Side-chain changes in a minibinder against a MEKHLA domain-containing protein

The target was a MEKHLA domain-containing protein.

Target sequence: MEASRPSARSAPDLRTDRDYFALLTGSHARVVGTPLVPEGRDAAWLYEEAPYPVLAHDGAADPCFVYANRAAQTCFEYGWDEFVGLPSRLSAEAPERADRQRLLDAVTRDGFIRDYRGIRIAKSGRRFWIENGTVWNLVDASGVVRGQAATFSGWTDI

Starting binder sequence: SKSPIEIELDKLDQMALPFASKYGLQIKRMEDREAKKKFVAEKMREQLSIYFGGPGNISGFSPEAIEELREFLKRVVGFSDEEVEEVLRELQ

Predicted structure:
Amino acid sequence: MEASRPSARSAPDLRTDRDYFALLTGSHARVVGTPLVPEGRDAAWLYEEAPYPVLAHDGAADPCFVYANRAAQTCFEYGWDEFVGLPSRLSAEAPERADRQRLLDAVTRDGFIRDYRGIRIAKSGRRFWIENGTVWNLVDASGVVRGQAATFSGWTDI
Amino acid sequence: SKSPIEIELDKLDQMALPFASKYGLQIKRMEDREAKKKFVAEKMREQLSIYFGGPGNISGFSPEAIEELREFLKRVVGFSDEEVEEVLRELQ
């Protein structure tokens, strides 16, 4: 029998993590004021079955993605292992200037972004519009912002 | 292709929304105006370094870019004209 060794810690798998699911859904309810998922749905449903993209990045100065459900993976053409760790700023283009001030005014007023419309960039370089986007801060029980999450209901290839 | 000024303004546009959404509530909750100015300058320098490279200063920015930063600090962050100029000085 080999002697016990300290095991290397692997990054937590947020896909099925109940605490992370509670952070996503709880923050959405508190910040946005509406439910992120239908009543009774759990982490597995949000990851595997939800028909809308949900993705999130960490709170670092140059944030990286830490979560993307199946719908987001299909939309952006990244699998989980490719998505996690990808810098979030590399997947987007700046909003059109006409929309930028509207979005800044809304986030200043509401504390989150709603009705976002913008261009995103998939792994292949395919550009697509997302529409009806919501971006909210992930605030833990201590009031610390752990990152941001986004969801959207429409996308159209360019 | 885009001019140098257009590239500069595009990068500032890319920074603005993430900055406002990430730090806006924390900035609003800060009561000490001197601490708020230092916090905003620190976070802006950090973001400028990420988007523009280098040490995150504004010494080479066009007048158009400086005015865009001034308007952001006034309208989004909520600084007075004096506070804006102090932050911009810190970013030199």

All structures and binding outcomes described here came from computation, and none was measured.

Step 1. The mutation Q47→Y, in the binder's second helix, replaced a glutamine that hydrogen-bonded to the backbone of target loop residue A61. The predicted verdict was improved binding, and the variant became the reference, the best design so far. The tyrosine lay against A61 and the binder shifted. Binder L17 traded target I113 for V107, binder P18 reached target P63, and binder S21 gained a hydrogen bond to target N137, although the salt bridge from binder D13 to target R97 broke. The benefit may have come from this repositioning as much as from the ring itself.

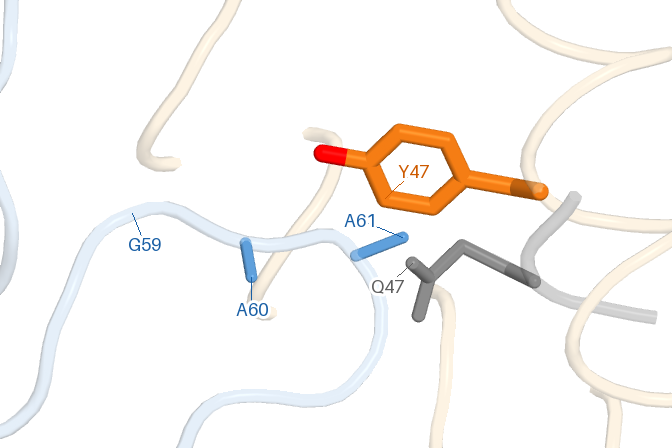
Q47→Y beside target G59, A60 and A61, with the old side chain gray, the new one orange and target residues blue. In every panel, a dashed line is a polar contact in that particular model; the description keeps to bonds found in a majority of the models.

Step 2. D13→S and A20→W in the first helix were combined with I50→K in the second. D13 had formed a salt bridge with target R100, A20 had grazed target L104, V107 and T108, and I50 had rested on target A61. For predicted binding, the combination was very harmful, and it was discarded. No reliable pose emerged. Tryptophan may have been too large for the space against the target helix, or lysine unsuited to a nonpolar contact, but the effects could not be separated.

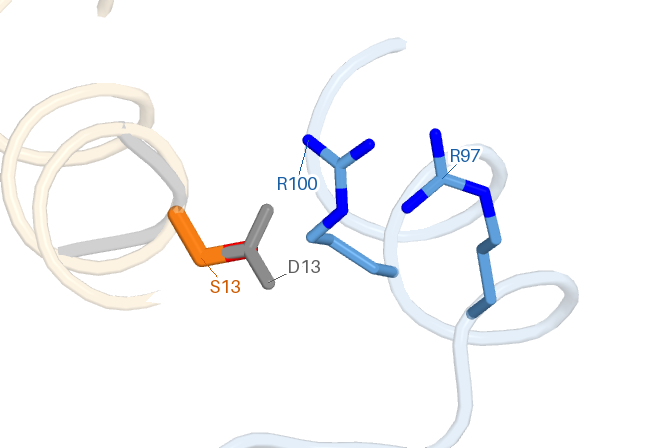
D13→S near target R97 and R100, with the variant laid onto the reference pose.

Step 3. S21→N was made together with E68→V and R75→K, both in the third helix. S21 had hydrogen-bonded to target strand residues N137 and Q148, E68 had paired with target R97 and R100, and R75 had leaned on target Q101. The modelled interaction suffered, so the reference stood. N21 kept the backbone bond to N137 and the bond to Q148, but V68 and K75 made only glancing contact. Weaker attachment of the third helix was a plausible cause, since valine cannot pair with arginine and lysine has a shorter reach than the residue it replaced.

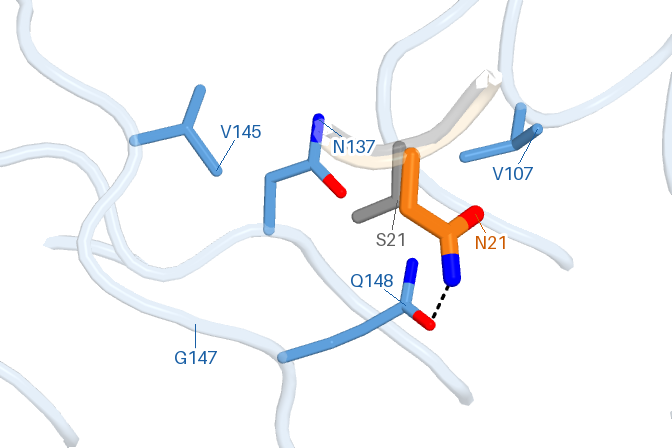
S21→N among target V107, N137, V145, G147 and Q148.

Step 4. The mutations were D13→A, L17→W and Y47→F. D13 had paired with target R100, L17 in the first helix had lain on target L104 and V107, and Y47 had covered target A61. The computed verdict was greatly reduced binding, and none was kept. A13 and F47 still touched their partners, while W17 extended to target L103, I113 and Q148. Binder S21 and K22, however, lost hydrogen bonds to target N137 and V145, respectively. The bulky indole may have disturbed its neighbours, though the wider contacts alone did not explain so large a loss.

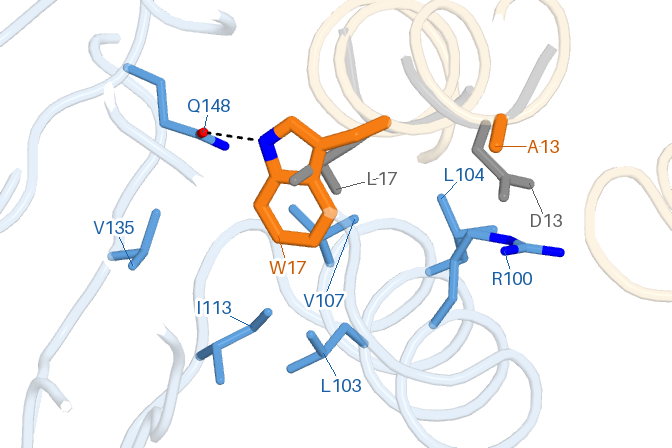
L17→W and D13→A with target R100, L103, L104, V107, I113, V135 and Q148.

Step 5. A20→Q, I50→S and E68→Q altered one residue in each helix. A20 had skimmed target L104, V107 and T108, I50 had touched target A61, and E68 had formed salt bridges with target R97 and R100. For binding to the target, the set was predicted to be very harmful, and it was rejected. Q20 met L104 and hydrogen-bonded to T108, but S50 scarcely reached the loop, Q68 had no stable partner, and binder R75 left target Q101. Losing nonpolar bulk and a charge together probably outweighed the new bond.

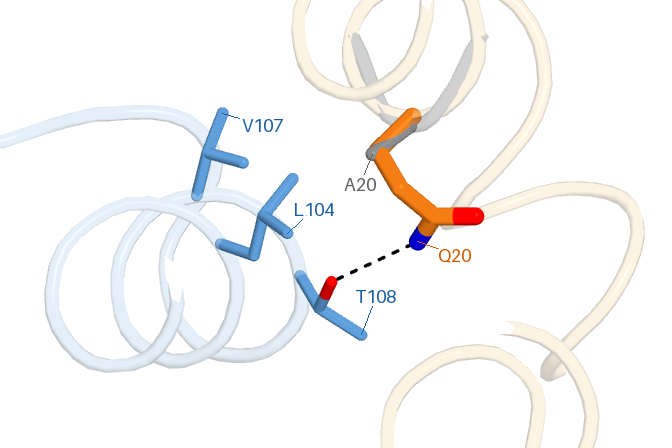
A20→Q facing target L104, V107 and T108.

Step 6. D13→N alone removed the charge from a residue that lay against target R100 and formed a salt bridge with it. The predicted interaction was essentially unaffected, and the reference kept D13. Asparagine stayed against R100 and hydrogen-bonded to it. A neutral side chain of similar shape apparently served as well, suggesting that the charge at binder position 13 was dispensable.

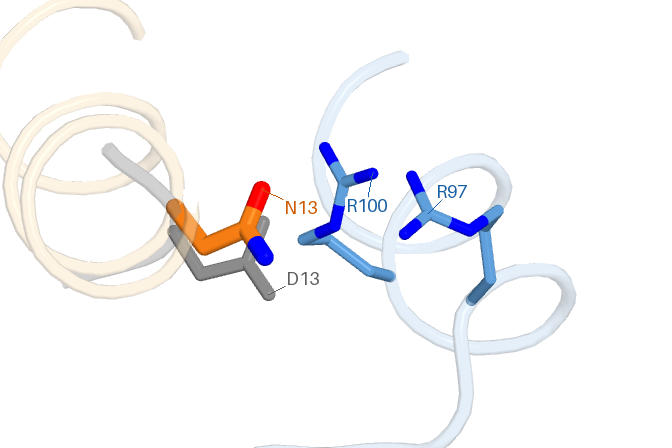
D13→N beside target R97 and R100.

Step 7. S21→F and K22→Q were combined with the reversion Y47→Q. S21 had hydrogen-bonded to target N137 and Q148, K22 to the backbone of target V145, and Y47 had rested on target A61. The verdict of the modelling was improved binding, and all three mutations entered the new reference. In a shifted pose, F21 nestled among target V107, F112, I113, V135, W136 and Q148 while keeping the backbone bond to N137. Q22 retained the V145 bond, touched target G59 and hydrogen-bonded to Q148, and Q47 regained its bond to the A61 backbone. Filling a largely hydrophobic pocket that serine was too small to occupy offered a likely explanation, although this step did not isolate any mutation.

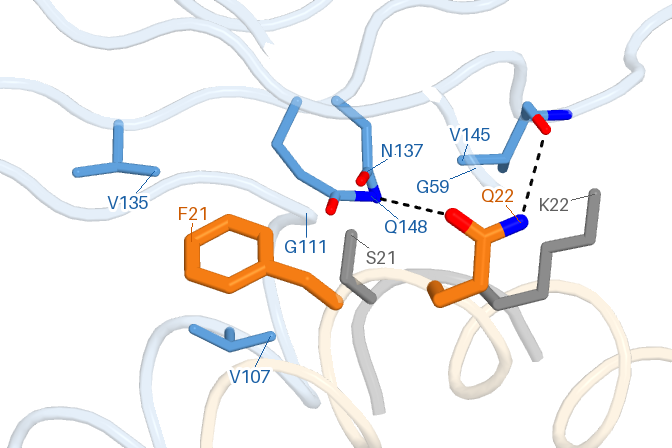
S21→F and K22→Q with target G59, V107, G111, V135, N137, V145 and Q148.

Step 8. Y23→M changed a first-helix residue that only brushed target A61. For predicted binding, the mutation was harmful, and tyrosine was retained. M23 made no lasting contact, and neighbouring Q22 lost its hold on target G59, V145 and Q148. The tyrosine may therefore have acted indirectly, supporting the part of the binder that presented Q22.

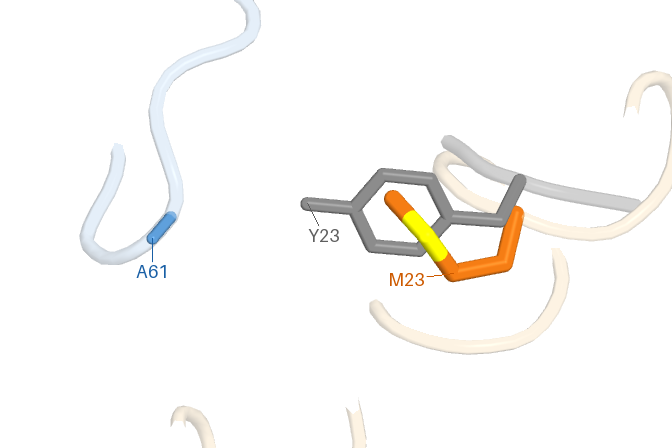
Y23→M near target A61.

Step 9. L9→I and K28→L were tested with R75→A. L9 had grazed target R97, K28 had hydrogen-bonded to the backbone of target T108, and R75 had touched target Q101 while pairing with D105. The interaction was predicted to suffer, leaving the reference unchanged. I9 remained marginal, and L28 and A75 hardly reached the target. Binder Q22 also exchanged its contacts for a bond to the backbone of target A60. Neither leucine nor alanine could replace the polar links to the target helix, which probably contributed to the decline.

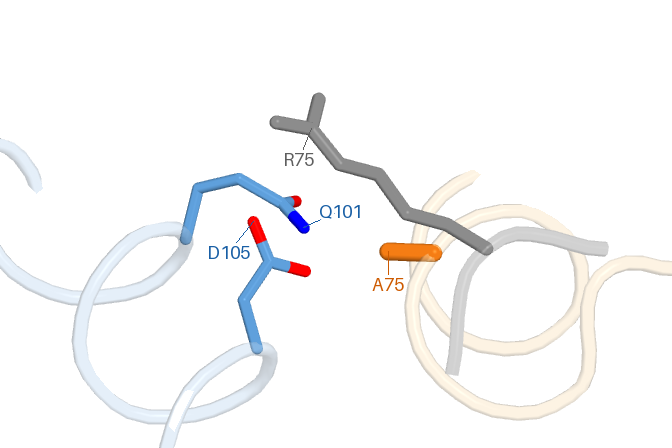
R75→A opposite target Q101 and D105.

Step 10. F21→L was made alone, replacing the ring that sat among target V107, F112, I113, V135, W136 and Q148. The predicted verdict was reduced binding, so F21 stayed. Leucine preserved the backbone bond to target N137 and still met V107, I113 and Q148, but no longer reached F112, V135 or W136. Binder Q22 also lost its bond to target V145. Hydrophobicity alone thus seemed insufficient, with the pocket favoring the larger, flat ring.

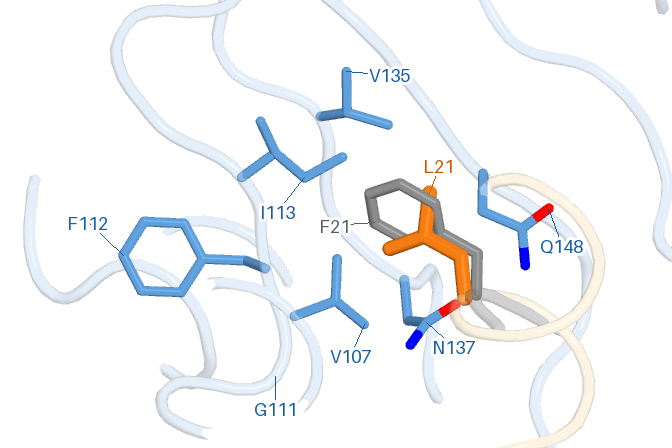
F21→L among target V107, G111, F112, I113, V135, N137 and Q148.

Step 11. The mutations were L17→K, R29→A and R75→Y. L17 had packed against target P95, L103 and L104, R29 had hydrogen-bonded to the backbone of target G143, and R75 had engaged target Q101 and D105. For modelled binding, the changes were severely harmful, and they were dropped. The binder could not be placed with confidence. A charge on the nonpolar patch under position 17 was a likely problem, but the removal of the arginines could also have mattered.

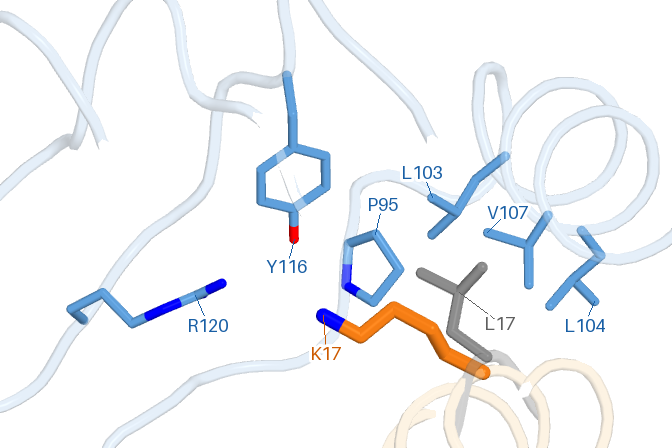
L17→K near target P95, L103, L104, V107, Y116 and R120.

Step 12. Q14→K, L17→D and F21→E all fell along one face of the first helix. Q14 had touched target A94, L17 had covered target P95, L103 and L104, and F21 had filled the pocket around target I113 and V135. The computed interaction suffered greatly, and the reference was kept. No dependable pose was found. Burying carboxylates against hydrophobic surfaces costs them their hydration, which made D17 and E21 the likeliest causes, though neither was tested alone.

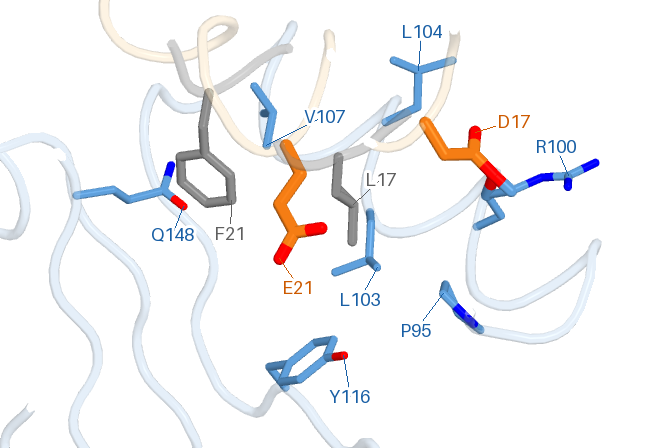
F21→E and L17→D with target P95, R100, L103, L104, V107, Y116 and Q148.

Step 13. D13→W, I50→Y and R75→L were introduced together. D13 had paired with target R97 and R100, I50 had contacted target A61, D62 and R89, and R75 had met target Q101 and D105. The verdict was a predicted reduction in binding, and the set was not adopted. W13 lay on target R100 and L104, L75 also moved to L104, and Y50 lost R89. Binder D10 took over from E68 in pairing with R100, while binder Q47 lost its bond to A61. The added nonpolar contact apparently did not repay the losses at D105 and around A61.

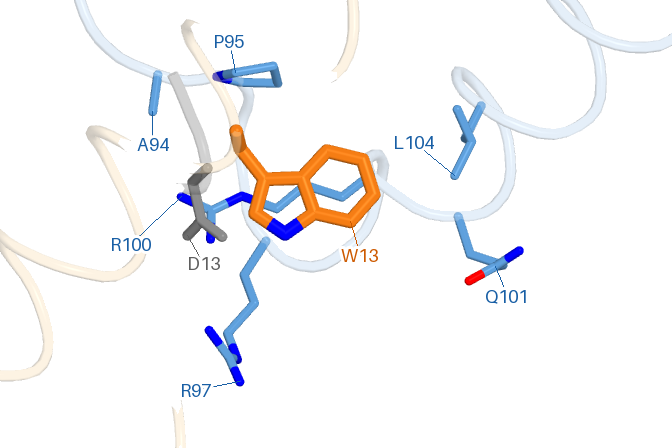
D13→W with target A94, P95, R97, R100, Q101 and L104.

Step 14. L17→V was combined with K28→N and E68→G. L17 had touched target P95, L103 and L104, K28 had bonded to the backbone of target T108, and E68 had paired with target R97 and R100. For binding, these mutations were computed to be harmful, and the reference remained. V17 lost P95, N28 only skimmed T108, and G68 had no consistent contact. Binder Q22 again slipped from target G59, V145 and Q148. The shorter side chains probably lacked reach, and glycine may also have loosened the third helix.

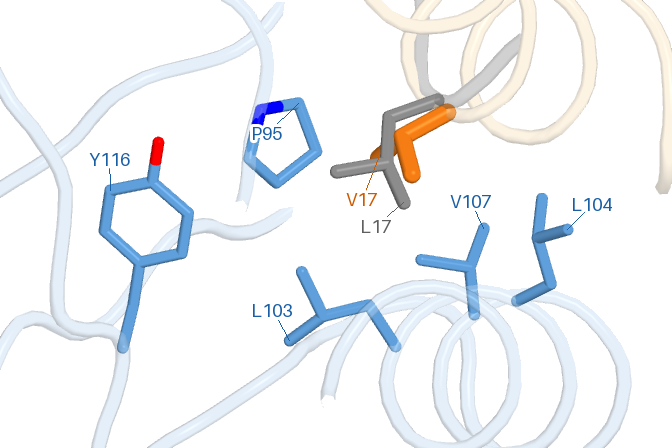
L17→V facing target P95, L103, L104, V107 and Y116.

Step 15. D13→A, Q14→M and A16→L clustered in the first helix. D13 had formed salt bridges with target R97 and R100, Q14 had rested on target A94, and A16 on target L104. The predicted interaction benefited, and the variant became the reference. A13 fitted against target P95 and R100, and M14 spanned target E93 and A94, whereas L16 made only slight contact with L104. Binder D10 touched A94 and replaced E68 as the partner of R100. Closer nonpolar packing on the target loop, with the arginine still paired, may have explained the gain. No single mutation could be credited, and D13→A had also been part of the discarded set in step 4.

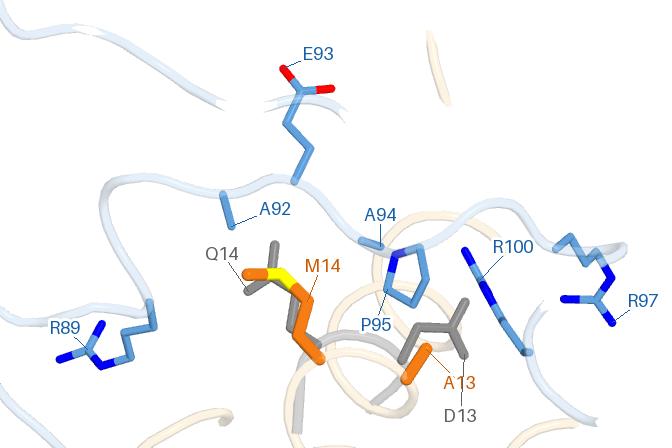
D13→A and Q14→M with target R89, A92, E93, A94, P95, R97 and R100.

The best design overall came from step 15 and differed from the start by D13→A, Q14→M, A16→L, S21→F and K22→Q. Its interface was modelled with confidence, and its predicted binding was far better than that of the starting binder.

Final binder sequence: SKSPIEIELDKLAMMLLPFAFQYGLQIKRMEDREAKKKFVAEKMREQLSIYFGGPGNISGFSPEAIEELREFLKRVVGFSDEEVEEVLRELQ

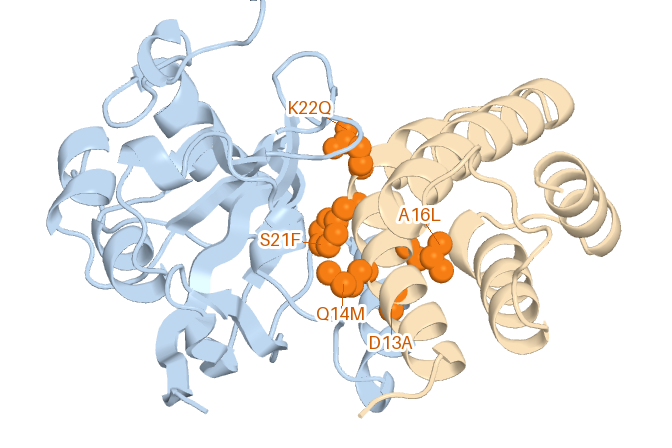
The final complex, with the target pale blue, the binder pale orange and the side chains that differ from the start as orange spheres.

Against this target, the predictions favored a hydrophobic face on the binder's first helix. Position 21 was best served by phenylalanine, which filled the pocket of target V107, F112, I113, V135 and W136 more fully than leucine. Position 17 suited leucine against target L103 and L104, and the small A13 and flexible M14 fitted the target loop from E93 to P95. Binder I50 supplied further packing on target A61, D62 and R89.

Around this face, the predictions favored polar side chains with enough reach: binder Q22 for target V145 and Q148, K28 for the target T108 backbone, R75 for target D105, and an acidic partner for target R100, finally D10. Binder Y23 was worth keeping despite its slight contact, while position 47 accepted glutamine or tyrosine depending on its context. The change to avoid on direct evidence was shrinking F21 or replacing Y23 with methionine. Charges at binder positions 17 and 21, tryptophan at 17, larger residues at 20, and replacements of K28, I50, E68 or R75 were also disfavored, although these were tested only in combination.